Side-chain replacements in a minibinder against Cmr5

The starting design, a 94-residue minibinder, presented a face of β-strands to Cmr5, a CRISPR type III-B protein from Pyrococcus furiosus.

Target sequence: MEIDKGLAKFGDSLINFLYSLALTEFLGKPTGDRVPNASLAIALDLTGLSKNLRRVDKHAKGDYAEALIAKAWLMGLISEREAVEIIKKNLTPEVLDFSKKKEAIGRALAPLLVIISERLTSSQV

Starting design: QEYKNRKAIEDLPLKDNKFIQLILEFENDDGKAQLDIDAAIIDKDDKSDFEEVYDKLIDVSDEMAEKINDMDDDEFKEFAKEILEKVLEYIENQ

Folding the sequences together gives this model.
Amino acid sequence: MEIDKGLAKFGDSLINFLYSLALTEFLGKPTGDRVPNASLAIALDLTGLSKNLRRVDKHAKGDYAEALIAKAWLMGLISEREAVEIIKKNLTPEVLDFSKKKEAIGRALAPLLVIISERLTSSQV
Amino acid sequence: QEYKNRKAIEDLPLKDNKFIQLILEFENDDGKAQLDIDAAIIDKDDKSDFEEVYDKLIDVSDEMAEKINDMDDDEFKEFAKEILEKVLEYIENQ
Repeated sequence: MEIDKGLAKFGDSLINFLYSLALTEFLGKPTGDRVPNASLAIALDLTGLSKNLRRVDKHAKGDYAEALIAKAWLMGLISEREAVEIIKKNLTPEVLDFSKKKEAIGRALAPLLVIISERLTSSQV
Repeated sequence: QEYKNRKAIEDLPLKDNKFIQLILEFENDDGKAQLDIDAAIIDKDDKSDFEEVYDKLIDVSDEMAEKINDMDDDEFKEFAKEILEKVLEYIENQ
């Protein structure tokens, strides 16, 4: 499977912004954080989308997720506000617990990846 | 098959009401195996205010992945402890 590196780099910037905004609204105060690549891989695994990727490491899974998010946004299939609301709805305080952070963020991002994947599939038929 | 993900956590006390938490995760997912190692310094009174001090993702050979996947929980904890002790030494020598 091929991953567009430029799309993944843009998606990295995009998801970090969306997550930080969701976290800010969830906590009620300005904050910021980067989404661990492992969290994106966990989100993919939770959705079943990682079955499109064979014999790849965790980093490649994260890049694929970033590319999906970027592609959907660039195609106008999801807005920043909708993406933020989906993430925020699924946040829990565990995102602030070092030992649980990667999994908790992954769980919050999985619903976003599901919606994005469905819309991408529908638009490219 | 070896899709069994494994995780070990070691908490070690530090001065000034802090501790260091070291985490080793084994991910073996359809023929790709990796160790993901993280550590943070955490305030005992406010654990949400942690400082990450180590983050490495290490590829694991198929042979080693099979050995790890076959470990019971006690064996895995001992394996992880040996690695995390070396990581701690690295962190302390920064």

All structures and changes in binding described here were computed from modelled interfaces, and none was measured.

The binder met two stretches of the target. At one, its Gln21, Ile23, Asp38, Ala40, Ile42, Phe50 and Glu52 gathered around the target's loop residue Phe98, with salt bridges to the target's Lys101, Lys102 and Glu103 alongside. At the other, binder Glu27 and Asp36 paired with target Lys58, and binder Asp29 with target Lys61. Each design was compared with the best so far, called the parent sequence. Replaced residues always belong to the binder.

1. Asp30 to Gly and Asp72 to Ser were together predicted to strengthen binding. Loop residue 30 had only grazed the target's Arg55, and as glycine it also brushed Val56. Position 72 made no lasting contact in either form. Binder Lys7 lost a hydrogen bond to the backbone of target Ser99, and binder Lys32 left target Val56. Glycine may have eased the loop's conformation, but the contacts did not explain the gain. This design became the parent sequence.

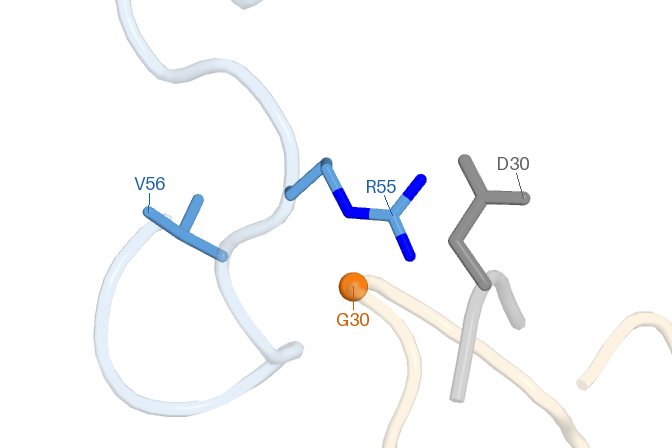
Asp30 to Gly near target Arg55 and Val56, with the old binder laid onto the new pose, the old side chain gray, the new residue orange and target residues blue. In every panel, a dashed line is a polar contact in that particular model; the discussion ignores those that don't recur across predictions.

2. With Asp29 to Ser and Ala40 to Pro, computed binding went down sharply. No reliable pose emerged. In the parent, Asp29 on strand 2 had paired with target Lys61, and Ala40 on strand 3 had rested against target Phe98. Proline lacks the amide hydrogen used in strand pairing and may have distorted the sheet, although the lost charge could also have mattered.

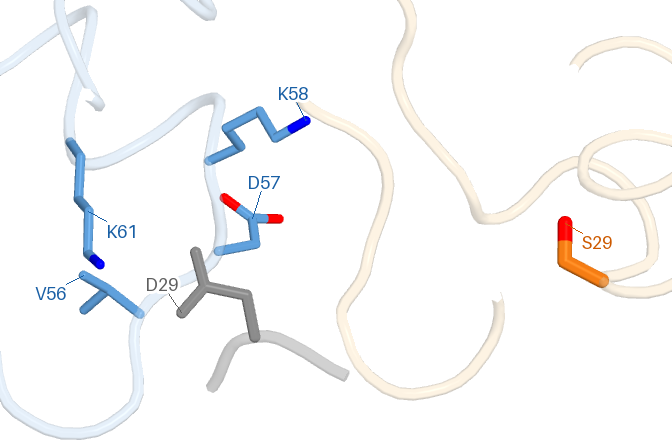
Asp29 to Ser, laid onto the earlier pose near target Asp57, Lys58 and Lys61.

3. Glu25 to Arg, Asp38 to Met and Phe50 to His gave much lower predicted affinity. Arg25 gave up a salt bridge with target Lys58 and reached the target's Glu103 and Ser99 backbone, but lay near its positive Lys102. Met38 still touched target Phe98 and Lys102, without the salt bridge. His50 kept Phe98 but lost target Leu96 and Lys101, and binder Asp36 let go of Lys58. The new polar contacts apparently could not repay the lost ion pairs and packing.

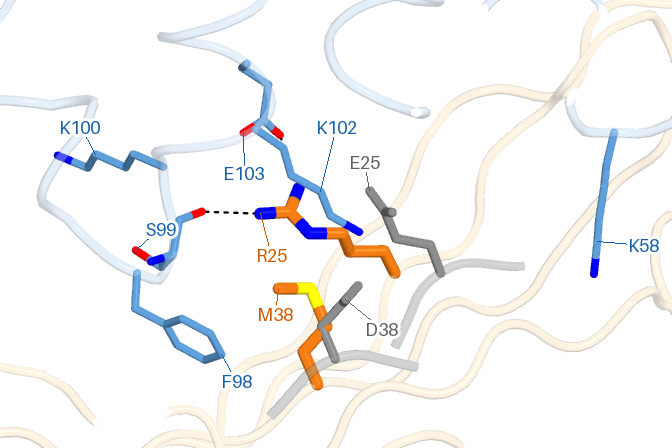
Glu25 to Arg and Asp38 to Met among target Lys58, Phe98, Ser99, Lys102 and Glu103.

4. Predicted binding was reduced by Asp29 to Ile, Glu52 to Asn and Leu57 to Ile. Ile29 leaned on target Asp57 instead of pairing with target Lys61. On strand 4, the short, neutral Asn52 scarcely reached the target's Phe98 and Lys101, where glutamate had supplied packing and a salt bridge. Ile57 settled against target Lys58 and His59, but the loss of two charged partners probably outweighed this.

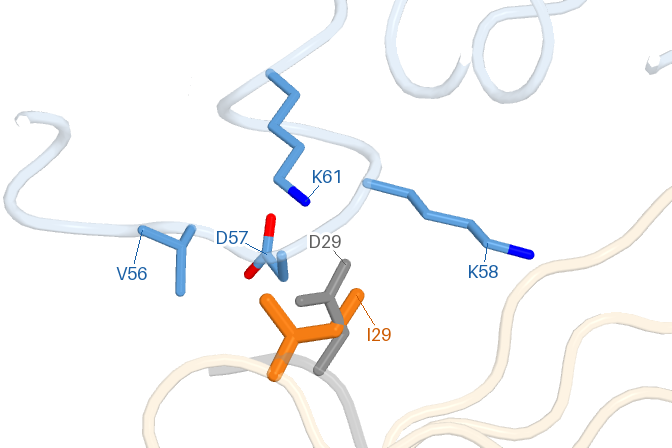
Asp29 to Ile beside target Val56, Asp57, Lys58 and Lys61.

5. Glu27 to Ala with Ala39 to Trp was predicted to weaken binding. Alanine on strand 2 could not keep the salt bridge to target Lys58, while tryptophan, for all its bulk, remained at the fringe of target Phe98. Binder Phe50 also lost target Leu96, and binder Glu52 lost both Phe98 and Lys101, suggesting a disturbance across the interface.

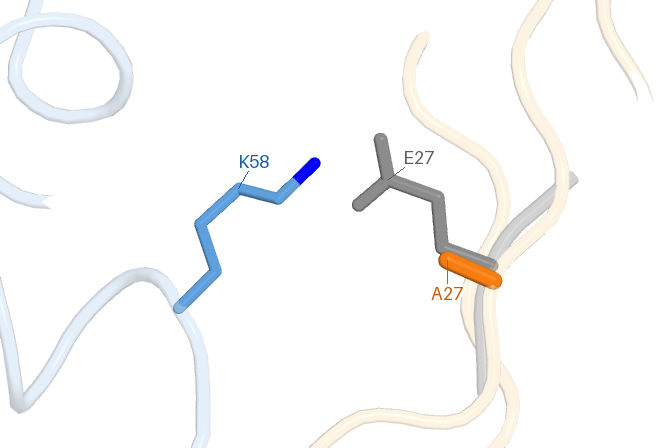
Glu27 to Ala near target Lys58.

6. After Ile9 to Arg, Gln21 to Ala and Lys47 to Arg, predicted affinity was far lower. The complex could not be placed with confidence. Gln21 on strand 2 had lain against target Phe98, whereas Ile9 and Lys47 had only skimmed the target's Ser99 and Leu96, respectively. Trimming the wall around Phe98 was a plausible cause, but the arginines were not tested separately.

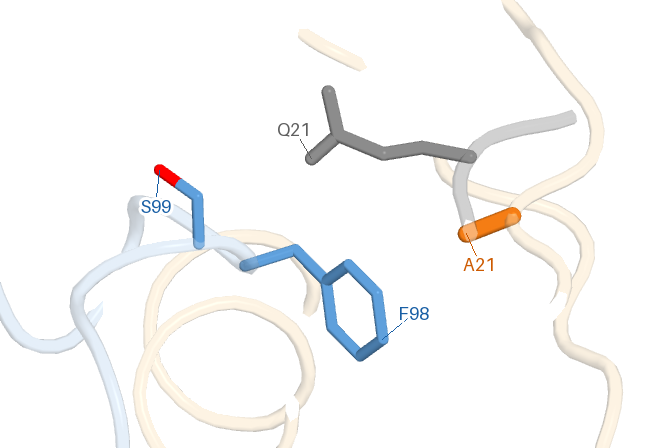
Gln21 to Ala, laid onto the earlier pose by target Phe98 and Ser99.

7. Lys7 to Arg, Gly31 to Ala and Ala40 to Asp greatly reduced predicted binding. Again there was no dependable pose. In the parent, Lys7 had made glancing contact with target Ser99, and loop residue Gly31 had no steady partner. Aspartate at 40 would have put a charge against the ring of target Phe98, where shedding its water was likely to be costly.

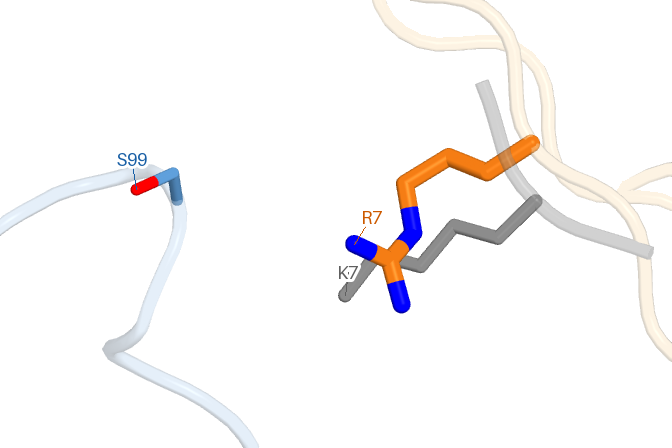
Lys7 to Arg, laid onto the earlier pose near target Ser99.

8. Computed binding fell steeply with Ile9 to Val, Gln21 to Leu and Glu52 to His. Val9 lost a marginal contact with target Ser99, and binder Leu57 gained one with target Lys58. Leu21 and His52 both still met target Phe98, but histidine made no salt bridge to target Lys101. Covering the ring therefore seemed insufficient without the neighbouring ion pair, although the other replacements may have contributed.

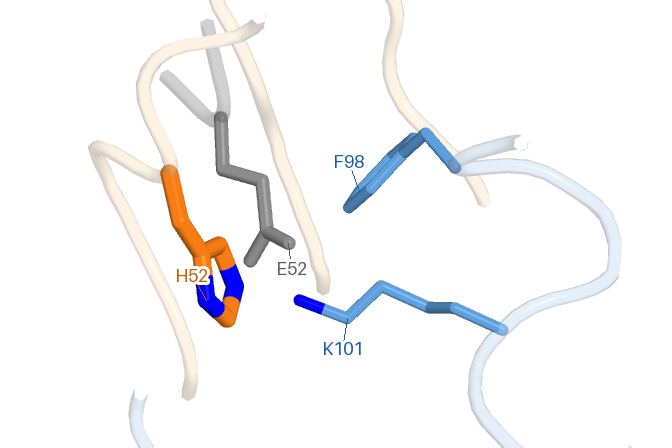
Glu52 to His beside target Phe98 and Lys101.

9. For Ile20 to Met, Asp55 to Glu and Leu57 to Glu, predicted binding was improved. Positions 20 and 55 had no steady target contact before or after. Leu57 on strand 4 had hardly reached target His59, whereas glutamate lay against both Lys58 and His59, forming a salt bridge with the first and a hydrogen bond with the second. Binder Gln34 gained a hydrogen bond to Lys58, while binder Asp36 lost its pairing with target Lys102. The fit of a long acid to this basic patch was the likeliest source of the gain. All three replacements entered the parent sequence.

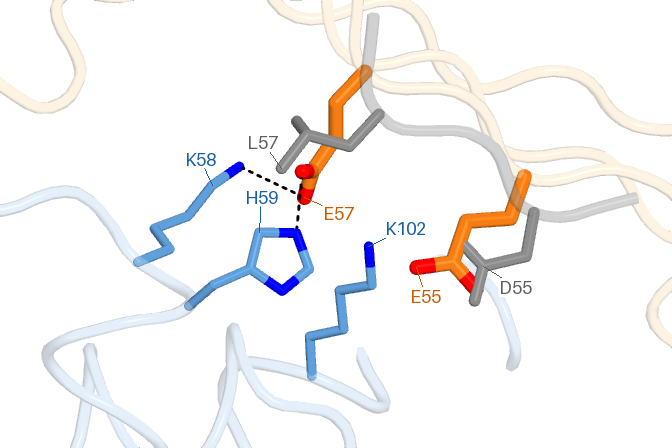
Leu57 to Glu and Asp55 to Glu, with target Lys58, His59 and Lys102.

10. Ala40 to Ser and Glu57 to Arg were predicted to weaken binding severely. Serine remained against target Phe98. Arginine abandoned target Lys58 and His59 and merely brushed target Asn37, and the binder's Asp29 and Gln34 also lost contacts with Lys58. Charge reversal probably unsettled this patch, and a new salt bridge from binder Glu25 to target Lys102 did not compensate.

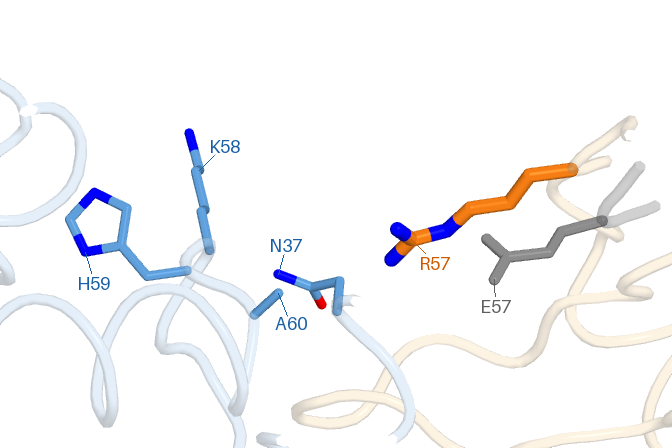
Glu57 to Arg near target Asn37, Lys58 and His59.

11. Predicted affinity was much lower with Ile23 to Asn, Phe50 to Leu and Glu52 to Gln. Asn23 preserved the contacts with target Phe98 and Ser99, though with a more polar surface. Leu50, like histidine earlier, held Phe98 but missed target Leu96 and Lys101, suggesting that the broad phenyl ring was needed to span them. Gln52 had the length to reach Phe98 but lacked the charge to pair with Lys101.

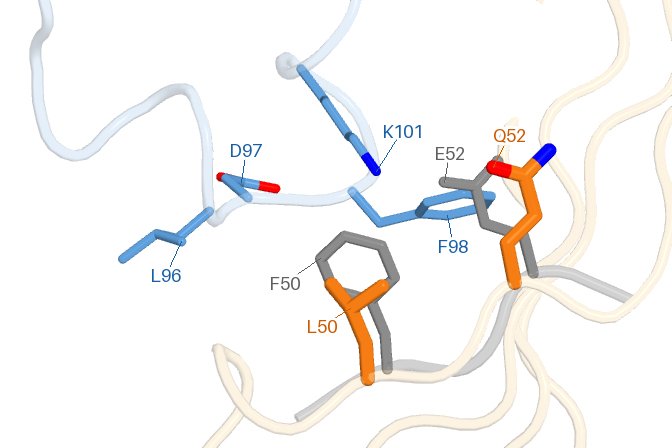
Phe50 to Leu and Glu52 to Gln facing target Leu96, Phe98 and Lys101.

12. Ile23 to Val, Gly30 to Asn and Glu57 to Asp lowered computed binding. Val23 still met target Phe98 and Ser99. Asn30 fitted more closely than glycine against target Arg55, Val56 and Asp57 and hydrogen-bonded to the Arg55 backbone, while the binder's Lys7 and Ile9 gained contacts with Ser99. The shorter acid at binder position 57 kept the salt bridge to target Lys58, but lost its packing and its hydrogen bond to target His59. Reach may thus have mattered as well as charge.

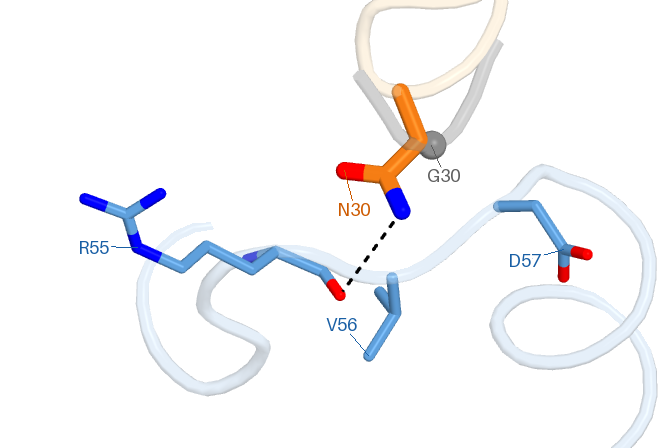
Gly30 to Asn beside target Arg55, Val56 and Asp57.

13. With Ala40 to Glu, Ser48 to Lys and Glu52 to Phe, predicted binding was greatly reduced. The pose was too uncertain to read new contacts. Glutamate would have brought bulk and charge to the place where alanine met target Phe98, and lysine replaced a small loop residue that had touched target Leu96. Phenylalanine could not have kept the salt bridge to target Lys101. Any of these might have been responsible.

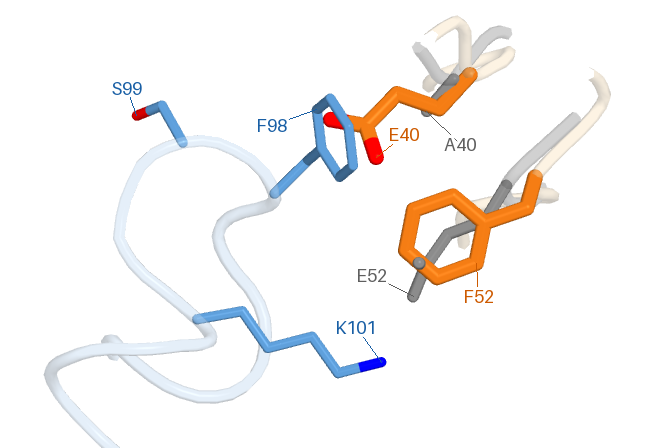
Glu52 to Phe and Ala40 to Glu, laid onto the earlier pose around target Phe98, Ser99 and Lys101.

14. Ile23 to Leu, Lys47 to Pro and Ile91 to Leu left predicted binding essentially unchanged. Leu23 covered target Phe98 and Ser99 as its isomer had, Pro47 stayed at the margin of target Leu96, and helix position 91 remained without a steady partner. Binder Phe50 added a contact with target Asp97. The replacements appeared to be tolerated, but the parent sequence was retained.

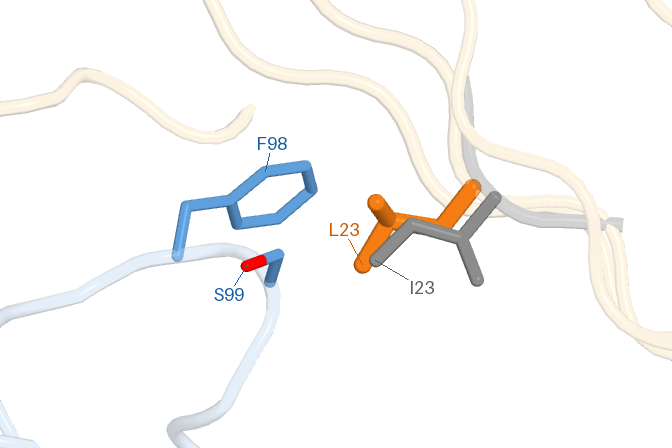
Ile23 to Leu against target Phe98 and Ser99.

15. Computed binding went far down with Asp29 to Ser and Glu52 to Asp. In this parent, Asp29 lay against target Asp57 and Lys58, despite the former's like charge, and hydrogen-bonded to the Lys58 backbone. Serine exchanged these contacts for a hydrogen bond to target Lys61. Asp52 kept its charge but seemed too short, losing target Lys101 and only grazing Phe98. Binder Gln34 also lost its bond to Lys58, and binder Phe50 slipped from target Leu96.

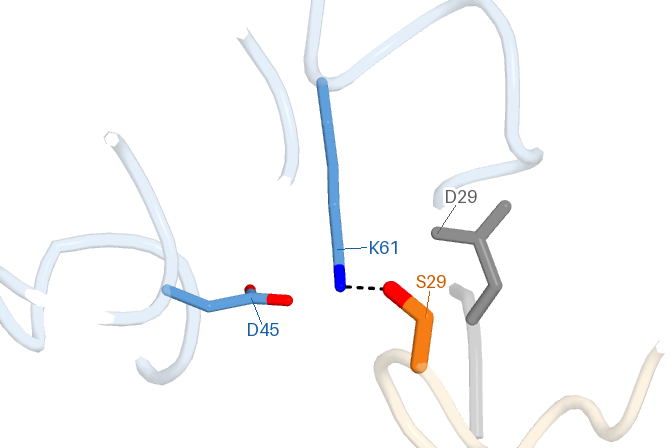
Asp29 to Ser near target Asp45 and Lys61, with the old binder laid onto the new pose.

16. Asp29 to Lys with Gly30 to Arg gave markedly lower predicted affinity. Lys29 touched target Asp57 without forming a salt bridge and lost target Lys58, as did binder Gln34. Arg30 only skimmed the target's Leu53 and Val56. Binder Lys7 regained its hydrogen bond to the target's Ser99 backbone, but the added positive charges probably suited this largely basic stretch poorly.

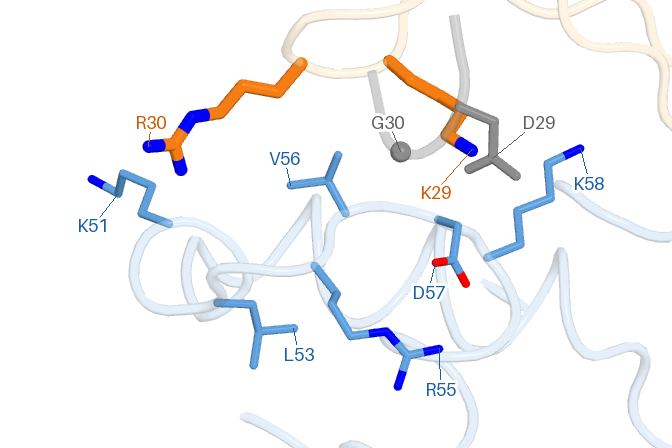
Asp29 to Lys and Gly30 to Arg near target Leu53, Arg55, Val56, Asp57 and Lys58.

The best design was the ninth, which carried Ile20 to Met, Asp30 to Gly, Asp55 to Glu, Leu57 to Glu and Asp72 to Ser. Its interface was modelled with confidence, and its predicted binding was far stronger than that of the starting design.

Final sequence: QEYKNRKAIEDLPLKDNKFMQLILEFENDGGKAQLDIDAAIIDKDDKSDFEEVYEKEIDVSDEMAEKINDMSDDEFKEFAKEILEKVLEYIENQ

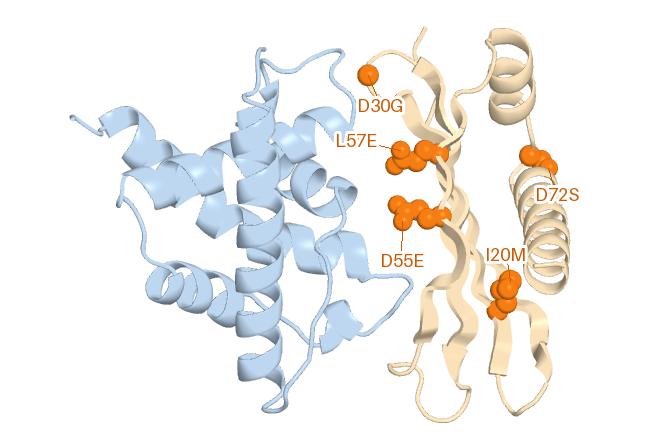
The whole final complex, with the target pale blue, the binder pale orange and side chains that differ from the start as orange spheres.

Because replacements always came in groups, the preferences at single positions remained inferences. Around the target's Phe98, the predictions favored a close-fitting binder surface that included Gln21 and Ile42, with isoleucine or leucine at 23, a small alanine at 40 and phenylalanine at 50 to reach target Leu96 as well. At its rim they favored acids, with binder Asp38 for target Lys102 and a full-length glutamate at 52 for target Lys101.

At the target's Lys58, the predictions favored the binder's Glu27, Asp29, Gln34 and Asp36, with glycine at 30 and a glutamate at 57 long enough to engage target His59 too. They disfavored designs that shortened, neutralized or reversed these acids, put proline or a charge at 40, or gave up the phenyl ring at 50.